The target was TsaE, a tRNA threonylcarbamoyladenosine biosynthesis protein from Candidatus Uhrbacteria.

Target sequence: MISNSLEQTKQIAHEFASTLVGGDVVFLEGDLGAGKTTFVQGILEAFGYTEPVRSPTFSIMNMYAIVNHPTIERVIHLDFYRFETPEEIRSLGLEEMMEDKKNVFLIEWPEKGLEKESGIRYTKRIKFTALGDKTREIFF

Starting nanobody, numbered sequentially rather than by an antibody scheme: EVQLVESGGGLVQAGGSLRLSCAASGSISNILGMGWYRQAPGKQRVVVASITTSGIISYSNSVKGRFTISRDNAKNTVYLQMNSLKPEDTAVYYCWLHKYGGIYYWGQGTQVTVSS

Predicted structure:
Amino acid sequence: MISNSLEQTKQIAHEFASTLVGGDVVFLEGDLGAGKTTFVQGILEAFGYTEPVRSPTFSIMNMYAIVNHPTIERVIHLDFYRFETPEEIRSLGLEEMMEDKKNVFLIEWPEKGLEKESGIRYTKRIKFTALGDKTREIFF
Amino acid sequence: EVQLVESGGGLVQAGGSLRLSCAASGSISNILGMGWYRQAPGKQRVVVASITTSGIISYSNSVKGRFTISRDNAKNTVYLQMNSLKPEDTAVYYCWLHKYGGIYYWGQGTQVTVSS
Repeated sequence: MISNSLEQTKQIAHEFASTLVGGDVVFLEGDLGAGKTTFVQGILEAFGYTEPVRSPTFSIMNMYAIVNHPTIERVIHLDFYRFETPEEIRSLGLEEMMEDKKNVFLIEWPEKGLEKESGIRYTKRIKFTALGDKTREIFF
Repeated sequence: EVQLVESGGGLVQAGGSLRLSCAASGSISNILGMGWYRQAPGKQRVVVASITTSGIISYSNSVKGRFTISRDNAKNTVYLQMNSLKPEDTAVYYCWLHKYGGIYYWGQGTQVTVSS
């Protein structure tokens, strides 16, 4: 799909959020500025979260409680950009959290974590490509 | 307020088919998607299938290849065609509707019973 604005990227994310179920692990792949965090903002807006969303590049992990969803109770937003060792990833306890089927994981820069055999597997993968200043290509 | 009316449930032998329908009425603006979940007694709720306003479809692994979700654009109605039914599919099936802002509606449910 093609997006020509931040608002169009959020609109695509709004509908994508309706496909999410508890237990989903979503890989968000793409370069800096490719629209990954805007897409996460759109997902959370569709679930009723109205506060600005920051990439967890430095905070590692952000958690959001979701109310009134049939199967989802939390969205966990991760950014692996700064991870350098498997031990850093293992220390997060993600394996246990991923067994809880009330969680949805949104993971930016998943390929950095996977290089170290973290054991993290996706259920959905989205690829973001910047085609111009305002234009993005979003592959599902 | 949105009203959801489900129909099409019933008793069927294993290997049989049923078609569920769910008609939406009322304040139906800002719909992001619709779908079906099911719940058997004492079990957790399972989302079965969904379809978004733009036509993106998702299925749970347990029904993929056997169930088909579809939408009638003119009637604000979604259907669930259930083929090759198994006793494990026995549950109350609920239609749901997702509106922007975390707003969800559910129907009253329709019983599906699959005998062996």

All structures and binding changes described here are computational predictions, not experimental observations.

## Candidate 1: T52Q/S54F

T52Q/S54F was predicted to be severely damaging. In the starting design, which was the first baseline, both of these CDR2 residues hydrogen-bonded to E15 on a target helix, S54 also through its backbone. The candidate could not be placed reliably on the target. Replacing two short hydroxyl side chains with a longer amide and a bulky ring probably disrupted the bonding around the carboxylate, though the two effects could not be separated.

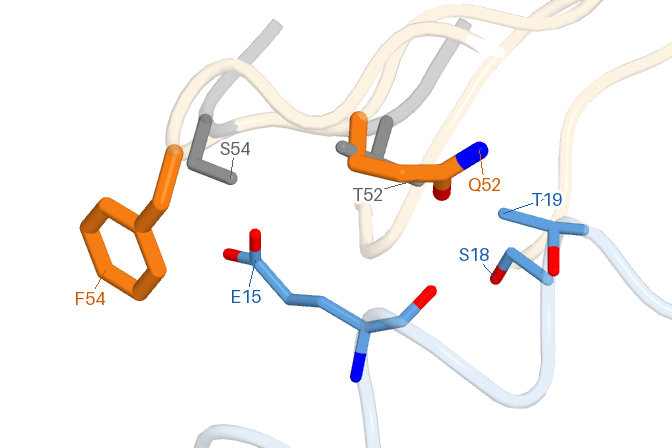
T52Q/S54F near target E15, S18 and T19, with old side chains in gray, new ones in orange and target residues in blue. Here and below, any dashes link polar atoms that lie close in one sampled model; a bond that most other predictions lack is treated as absent in the text.

## Candidate 2: Y104R

Y104R made predicted binding much weaker. The baseline's CDR3 tyrosine lay against H69 and P70 in a target loop, whereas arginine gave no dependable model of the complex. Aromatic rings stack well on histidine and proline, and a flexible, charged chain was presumably a poor replacement.

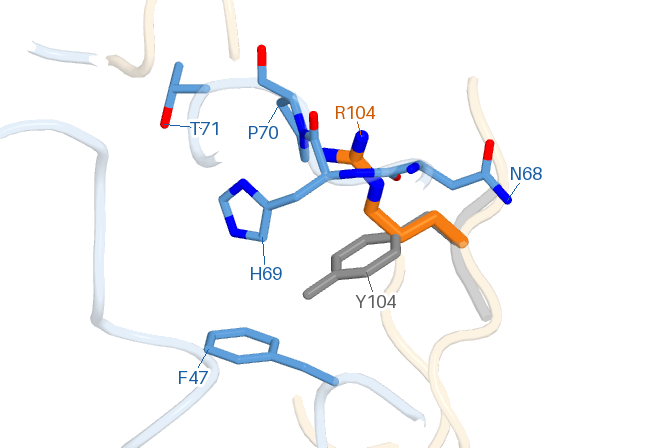
Y104R overlaid on the baseline's pose, with target F47, N68, H69, P70 and T71.

## Candidate 3: H98L

Predicted binding was far weaker with H98L. This CDR3 histidine had nestled against target S18 and A46, hydrogen-bonding to the serine and to the alanine's backbone. Leucine offers bulk but no side-chain hydrogen bonds, which may explain why the binding mode became uncertain.

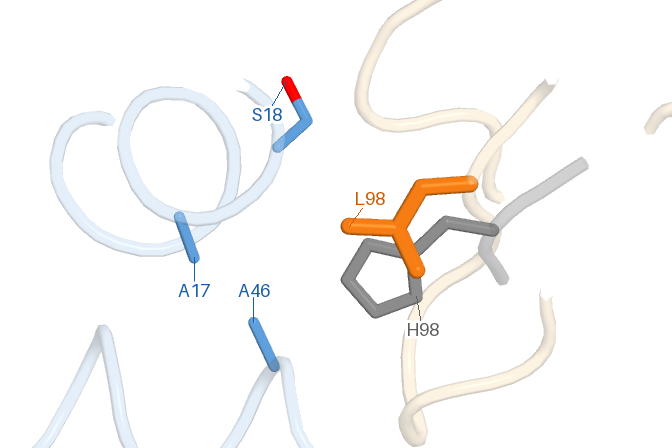
H98L beside target A17, S18 and A46.

## Candidate 4: Y100H/Y104N

The CDR3 pair Y100H/Y104N was predicted to be highly damaging. Y100 had rested on target H14 and E45, and Y104 on target H69 and P70. With smaller, more polar residues at both positions, no trustworthy complex emerged. Lost ring surface was a plausible cause, but neither substitution could be blamed individually.

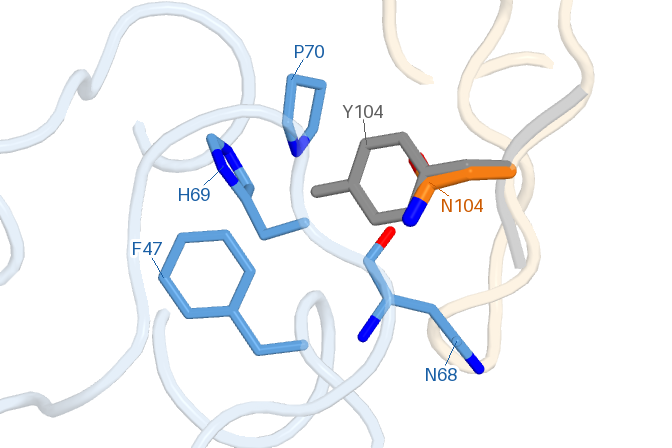
Y104N, from Y100H/Y104N, overlaid on the baseline's pose near target F47, N68, H69 and P70.

## Candidate 5: L32D

With L32D, predicted binding became much weaker. The CDR1 leucine had made nonpolar contact with target H14 and A46, and the aspartate variant had no well-defined position on the target. The substitution probably sacrificed that contact while placing a charge where shedding water was costly.

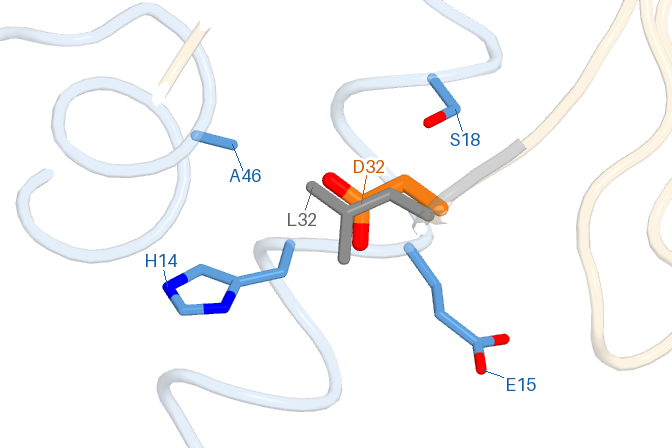
L32D among target H14, E15, S18 and A46.

## Candidate 6: G101S

G101S was predicted to be very damaging. The backbone of this CDR3 glycine had hydrogen-bonded to the backbone of target A46, but with serine the arrangement of the complex was unresolved. Glycine permits close approaches and backbone angles that other residues disfavor, and the loop may have relied on either.

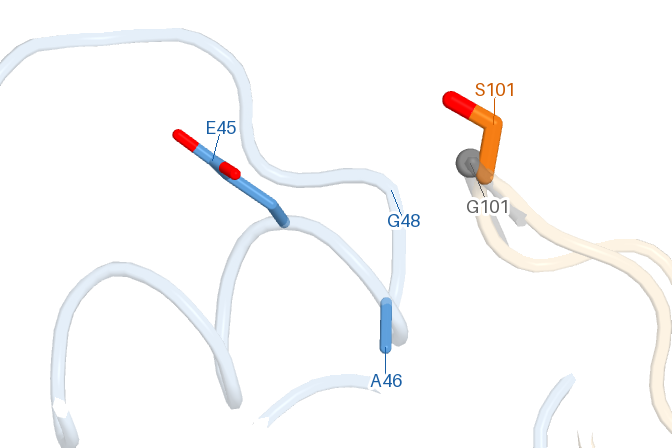
G101S next to target E45, A46 and G48.

## Candidate 7: I56L

I56L was predicted to be advantageous and was carried into the baseline. This CDR2 position only grazed target T19, both as isoleucine and as leucine. Moving the side-chain branch preserved its hydrophobic character, and the contacts did not explain the gain.

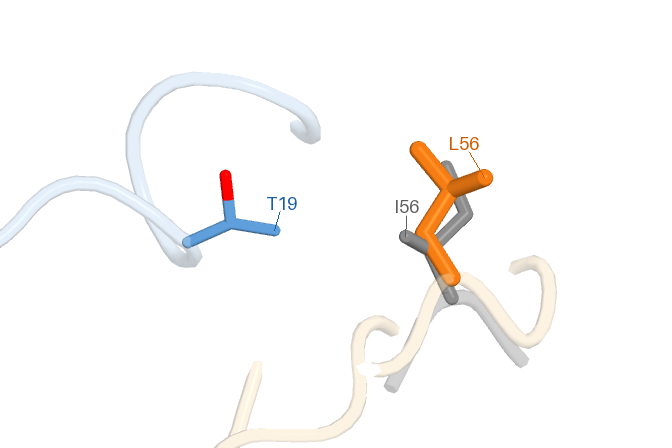
I56L alongside target T19.

## Candidate 8: H98K

H98K left predicted binding far weaker than that of the new baseline. The histidine's hydrogen bonds and close fit with target S18 and A46 gave way to an unreliable model. Lysine can donate hydrogen bonds, but it is long, flexible and charged. Together with H98L, this suggested that the site favored a compact, polar ring.

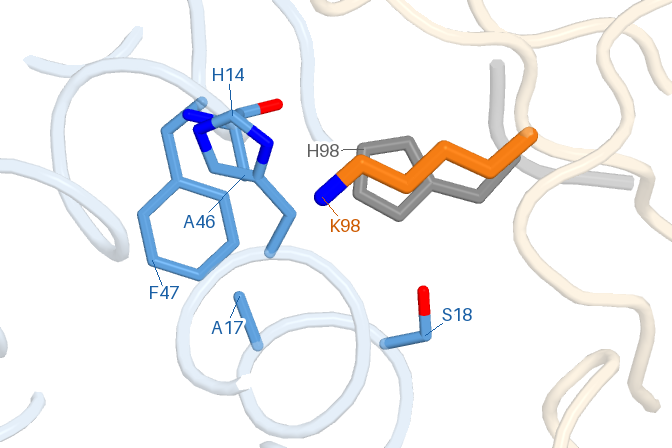
H98K with target H14, A17, S18, A46 and F47.

## Candidate 9: G101S

G101S, now on the I56L baseline, was predicted to be severely damaging. The serine lost the glycine's backbone hydrogen bond to target A46 and merely brushed target G48. In the binder's neighboring positions, G102 lost its own backbone bond to A46, and Y100 lost contact with target E45.

New contacts from binder L56, W96 and Y104 to target T19, P70 and N68, respectively, did not compensate. Even a small side chain thus appeared to unsettle this stretch of CDR3.

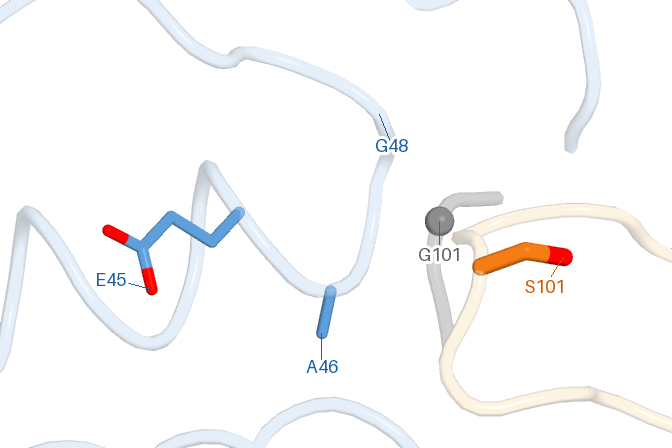
G101S in the I56L background, near target E45, A46 and G48.

## Candidate 10: I31L/S58D

Predicted binding was stronger with I31L/S58D, and both substitutions joined the baseline. Position 31 in CDR1 had no consistent target contact before or after. In CDR2, S58 had leaned on target T19, whereas D58 formed a salt bridge with K124 on a target strand. This charge pairing was the likelier source of the gain, but neither substitution was tested alone.

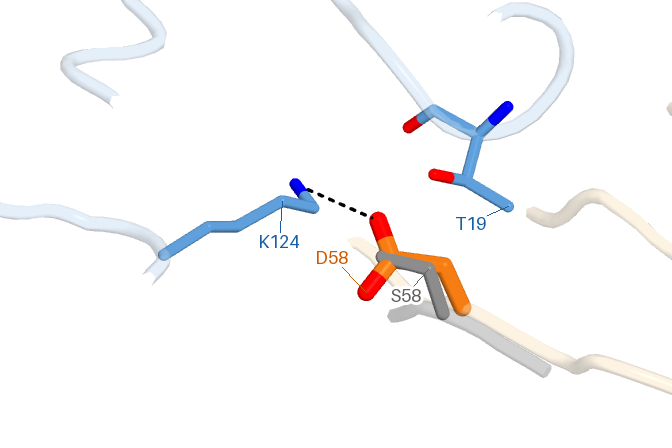
S58D, from I31L/S58D, with target T19 and K124.

## Candidate 11: G102N

The substitution G102N was predicted to be highly damaging. Like its CDR3 neighbor G101, this glycine had bonded backbone to backbone with target A46. Asparagine left the binder's placement in doubt, perhaps because a side chain crowded the site or altered the loop conformation that supported the bond.

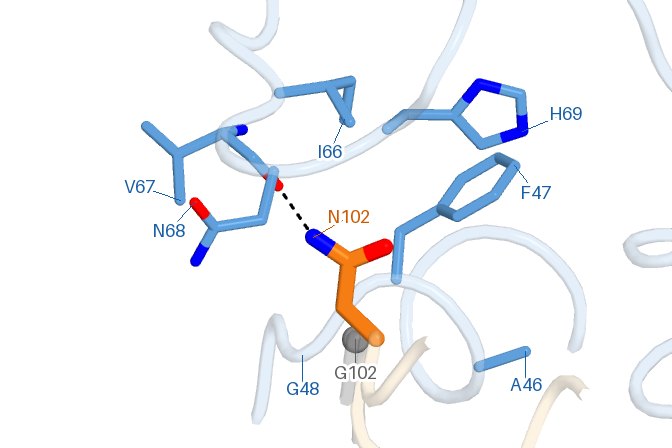
G102N near target A46, F47, G48, N68 and H69.

## Candidate 12: W96Y

W96Y was predicted to be tolerated, with essentially no change in binding, and was not retained. The CDR3 tryptophan had made only marginal contact with target S18. Tyrosine instead lay against target P70, and binder Y104 gained contact with target N68. Either aromatic residue seemed acceptable, and the added contacts brought no evident benefit.

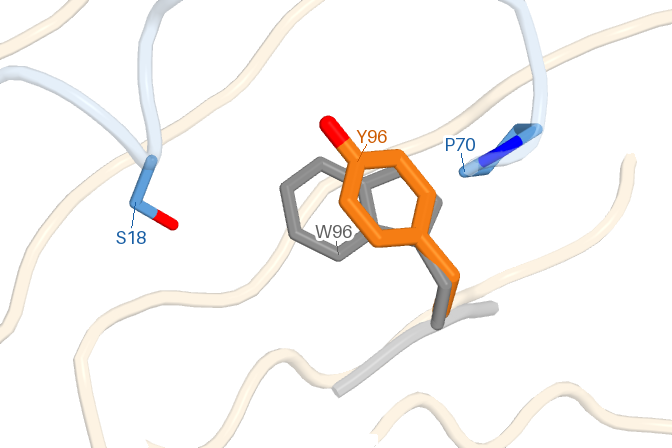
W96Y with target S18 and P70.

## Candidate 13: T53P

T53P gave stronger predicted binding and entered the baseline. The CDR2 threonine had scarcely reached target E15, whereas proline sat against it. Binder L56 also gained contact with E15, and binder L32 gained a backbone hydrogen bond to target S18. Proline restricts backbone motion, so it may have held the loop in a shape suited to the target helix.

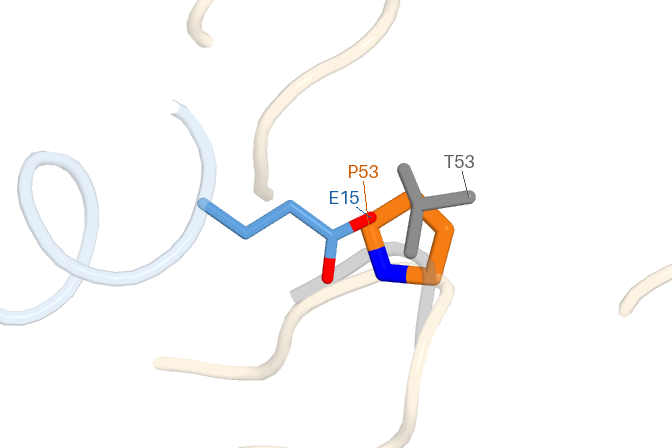
T53P beside target E15.

## Candidate 14: G33Q/K99T

Predicted binding was much weaker for G33Q/K99T. G33 in CDR1 had been in only light contact with target S18, as had K99 in CDR3 with target A46, yet the candidate yielded no credible complex. Glutamine may have lacked room, or the β-branched threonine may have distorted CDR3. The old contacts did not distinguish these possibilities.

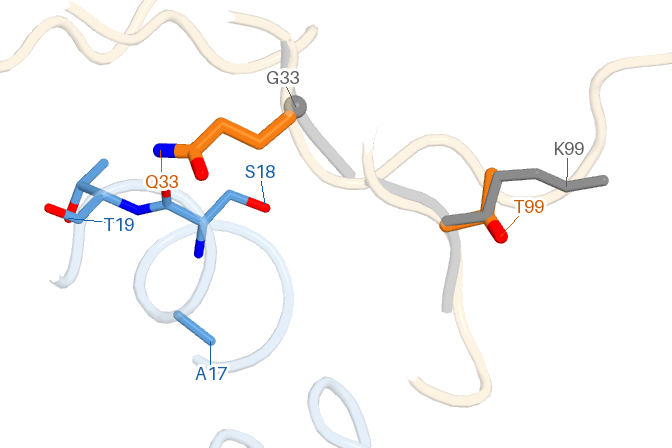
G33Q/K99T overlaid on the baseline's pose, with target A17, S18 and T19.

## Candidate 15: L32Y

L32Y was predicted to be damaging. Tyrosine kept the leucine's contacts with target H14 and A46 and its backbone hydrogen bond to target S18. Binder G33 gained a backbone hydrogen bond to S18, and binder Y104 a hydrogen bond to target H69.

However, binder H98, Y100 and framework Y37 lost their close fit against target S18, H14 and P70, respectively. The larger ring probably displaced other parts of the interface. Alongside the larger penalty for L32D, this pointed to a preference for a medium-sized nonpolar residue.

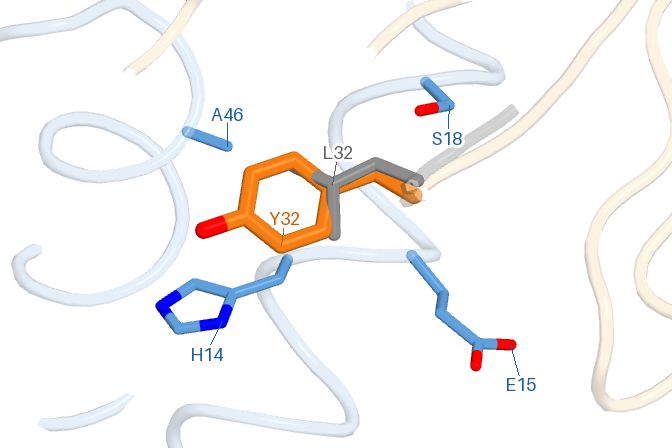
L32Y among target H14, E15, S18 and A46.

## Candidate 16: T52L/Y100T

For T52L/Y100T, predicted binding was far weaker. Leucine removed the CDR2 hydroxyl that had hydrogen-bonded to target E15, while threonine removed the CDR3 ring that had covered target H14 and E45. The model did not settle on a convincing complex, and either loss could have been responsible.

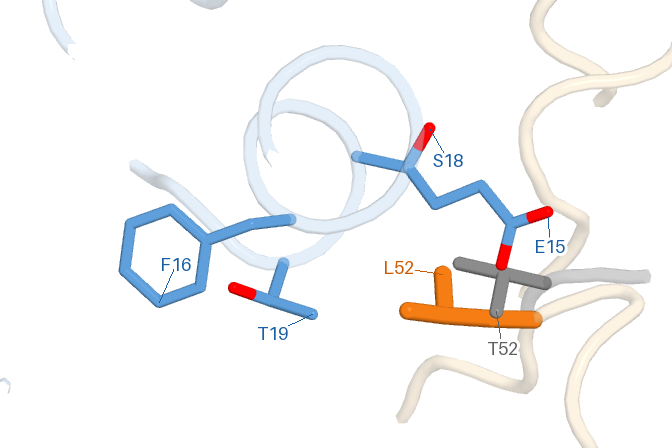
T52L, from T52L/Y100T, near target E15, F16, S18 and T19.

## Candidate 17: G102A/Y104N

G102A/Y104N was predicted to be severely damaging and gave no reliable binding mode. In CDR3, it added a methyl group to a glycine that had been backbone-bonded to target A46, and removed the ring lying on target H69 and P70. The result agreed with those for G102N and Y104R, but did not establish whether G102A alone would be tolerated.

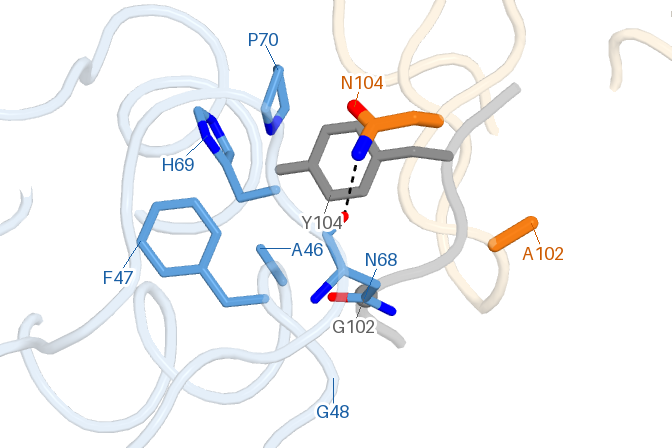
G102A/Y104N with target A46, F47, G48, N68, H69 and P70.

## Final design and target preferences

The best design was candidate 13, carrying I31L/T53P/I56L/S58D. Its predicted binding was much stronger than that of the starting nanobody, and its interface was modelled with confidence.

Final sequence: EVQLVESGGGLVQAGGSLRLSCAASGSISNLLGMGWYRQAPGKQRVVVASITPSGLIDYSNSVKGRFTISRDNAKNTVYLQMNSLKPEDTAVYYCWLHKYGGIYYWGQGTQVTVSS

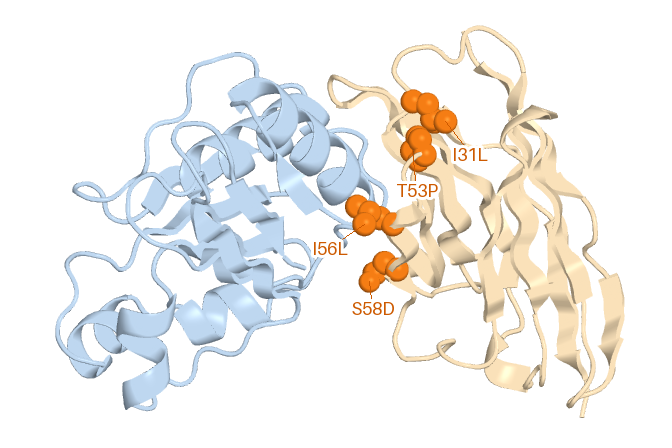
The final complex, with the target in pale blue, the binder in pale orange and side chains that differ from the start as orange spheres.

The predictions favored preserving the binder's fit around target S18 and A46. This meant a compact, hydrogen-bonding histidine at 98, glycines at 101 and 102 for backbone bonding, and a medium-sized nonpolar leucine at 32. They also favored tyrosine at 104 against target H69 and P70. Tyrosine at 100, against target H14 and E45, appeared worth keeping, although it was never changed alone. In the final model, framework Y37 and R45 also met target P70, and framework V47 met target V21 and T71.

In CDR2, the predictions favored proline at 53 against target E15 and leucine at 56 against target E15 and F16. Evidence from paired substitutions also supported small hydroxyl side chains at 52 and 54 for target E15, and aspartate at 58 opposite target K124.

The predictions argued against acidic or bulky residues at binder position 32, leucine or lysine at 98, side chains at 101 or 102, and loss of the aromatic ring at 104. Extra contacts elsewhere did not make up for disturbing these central interactions.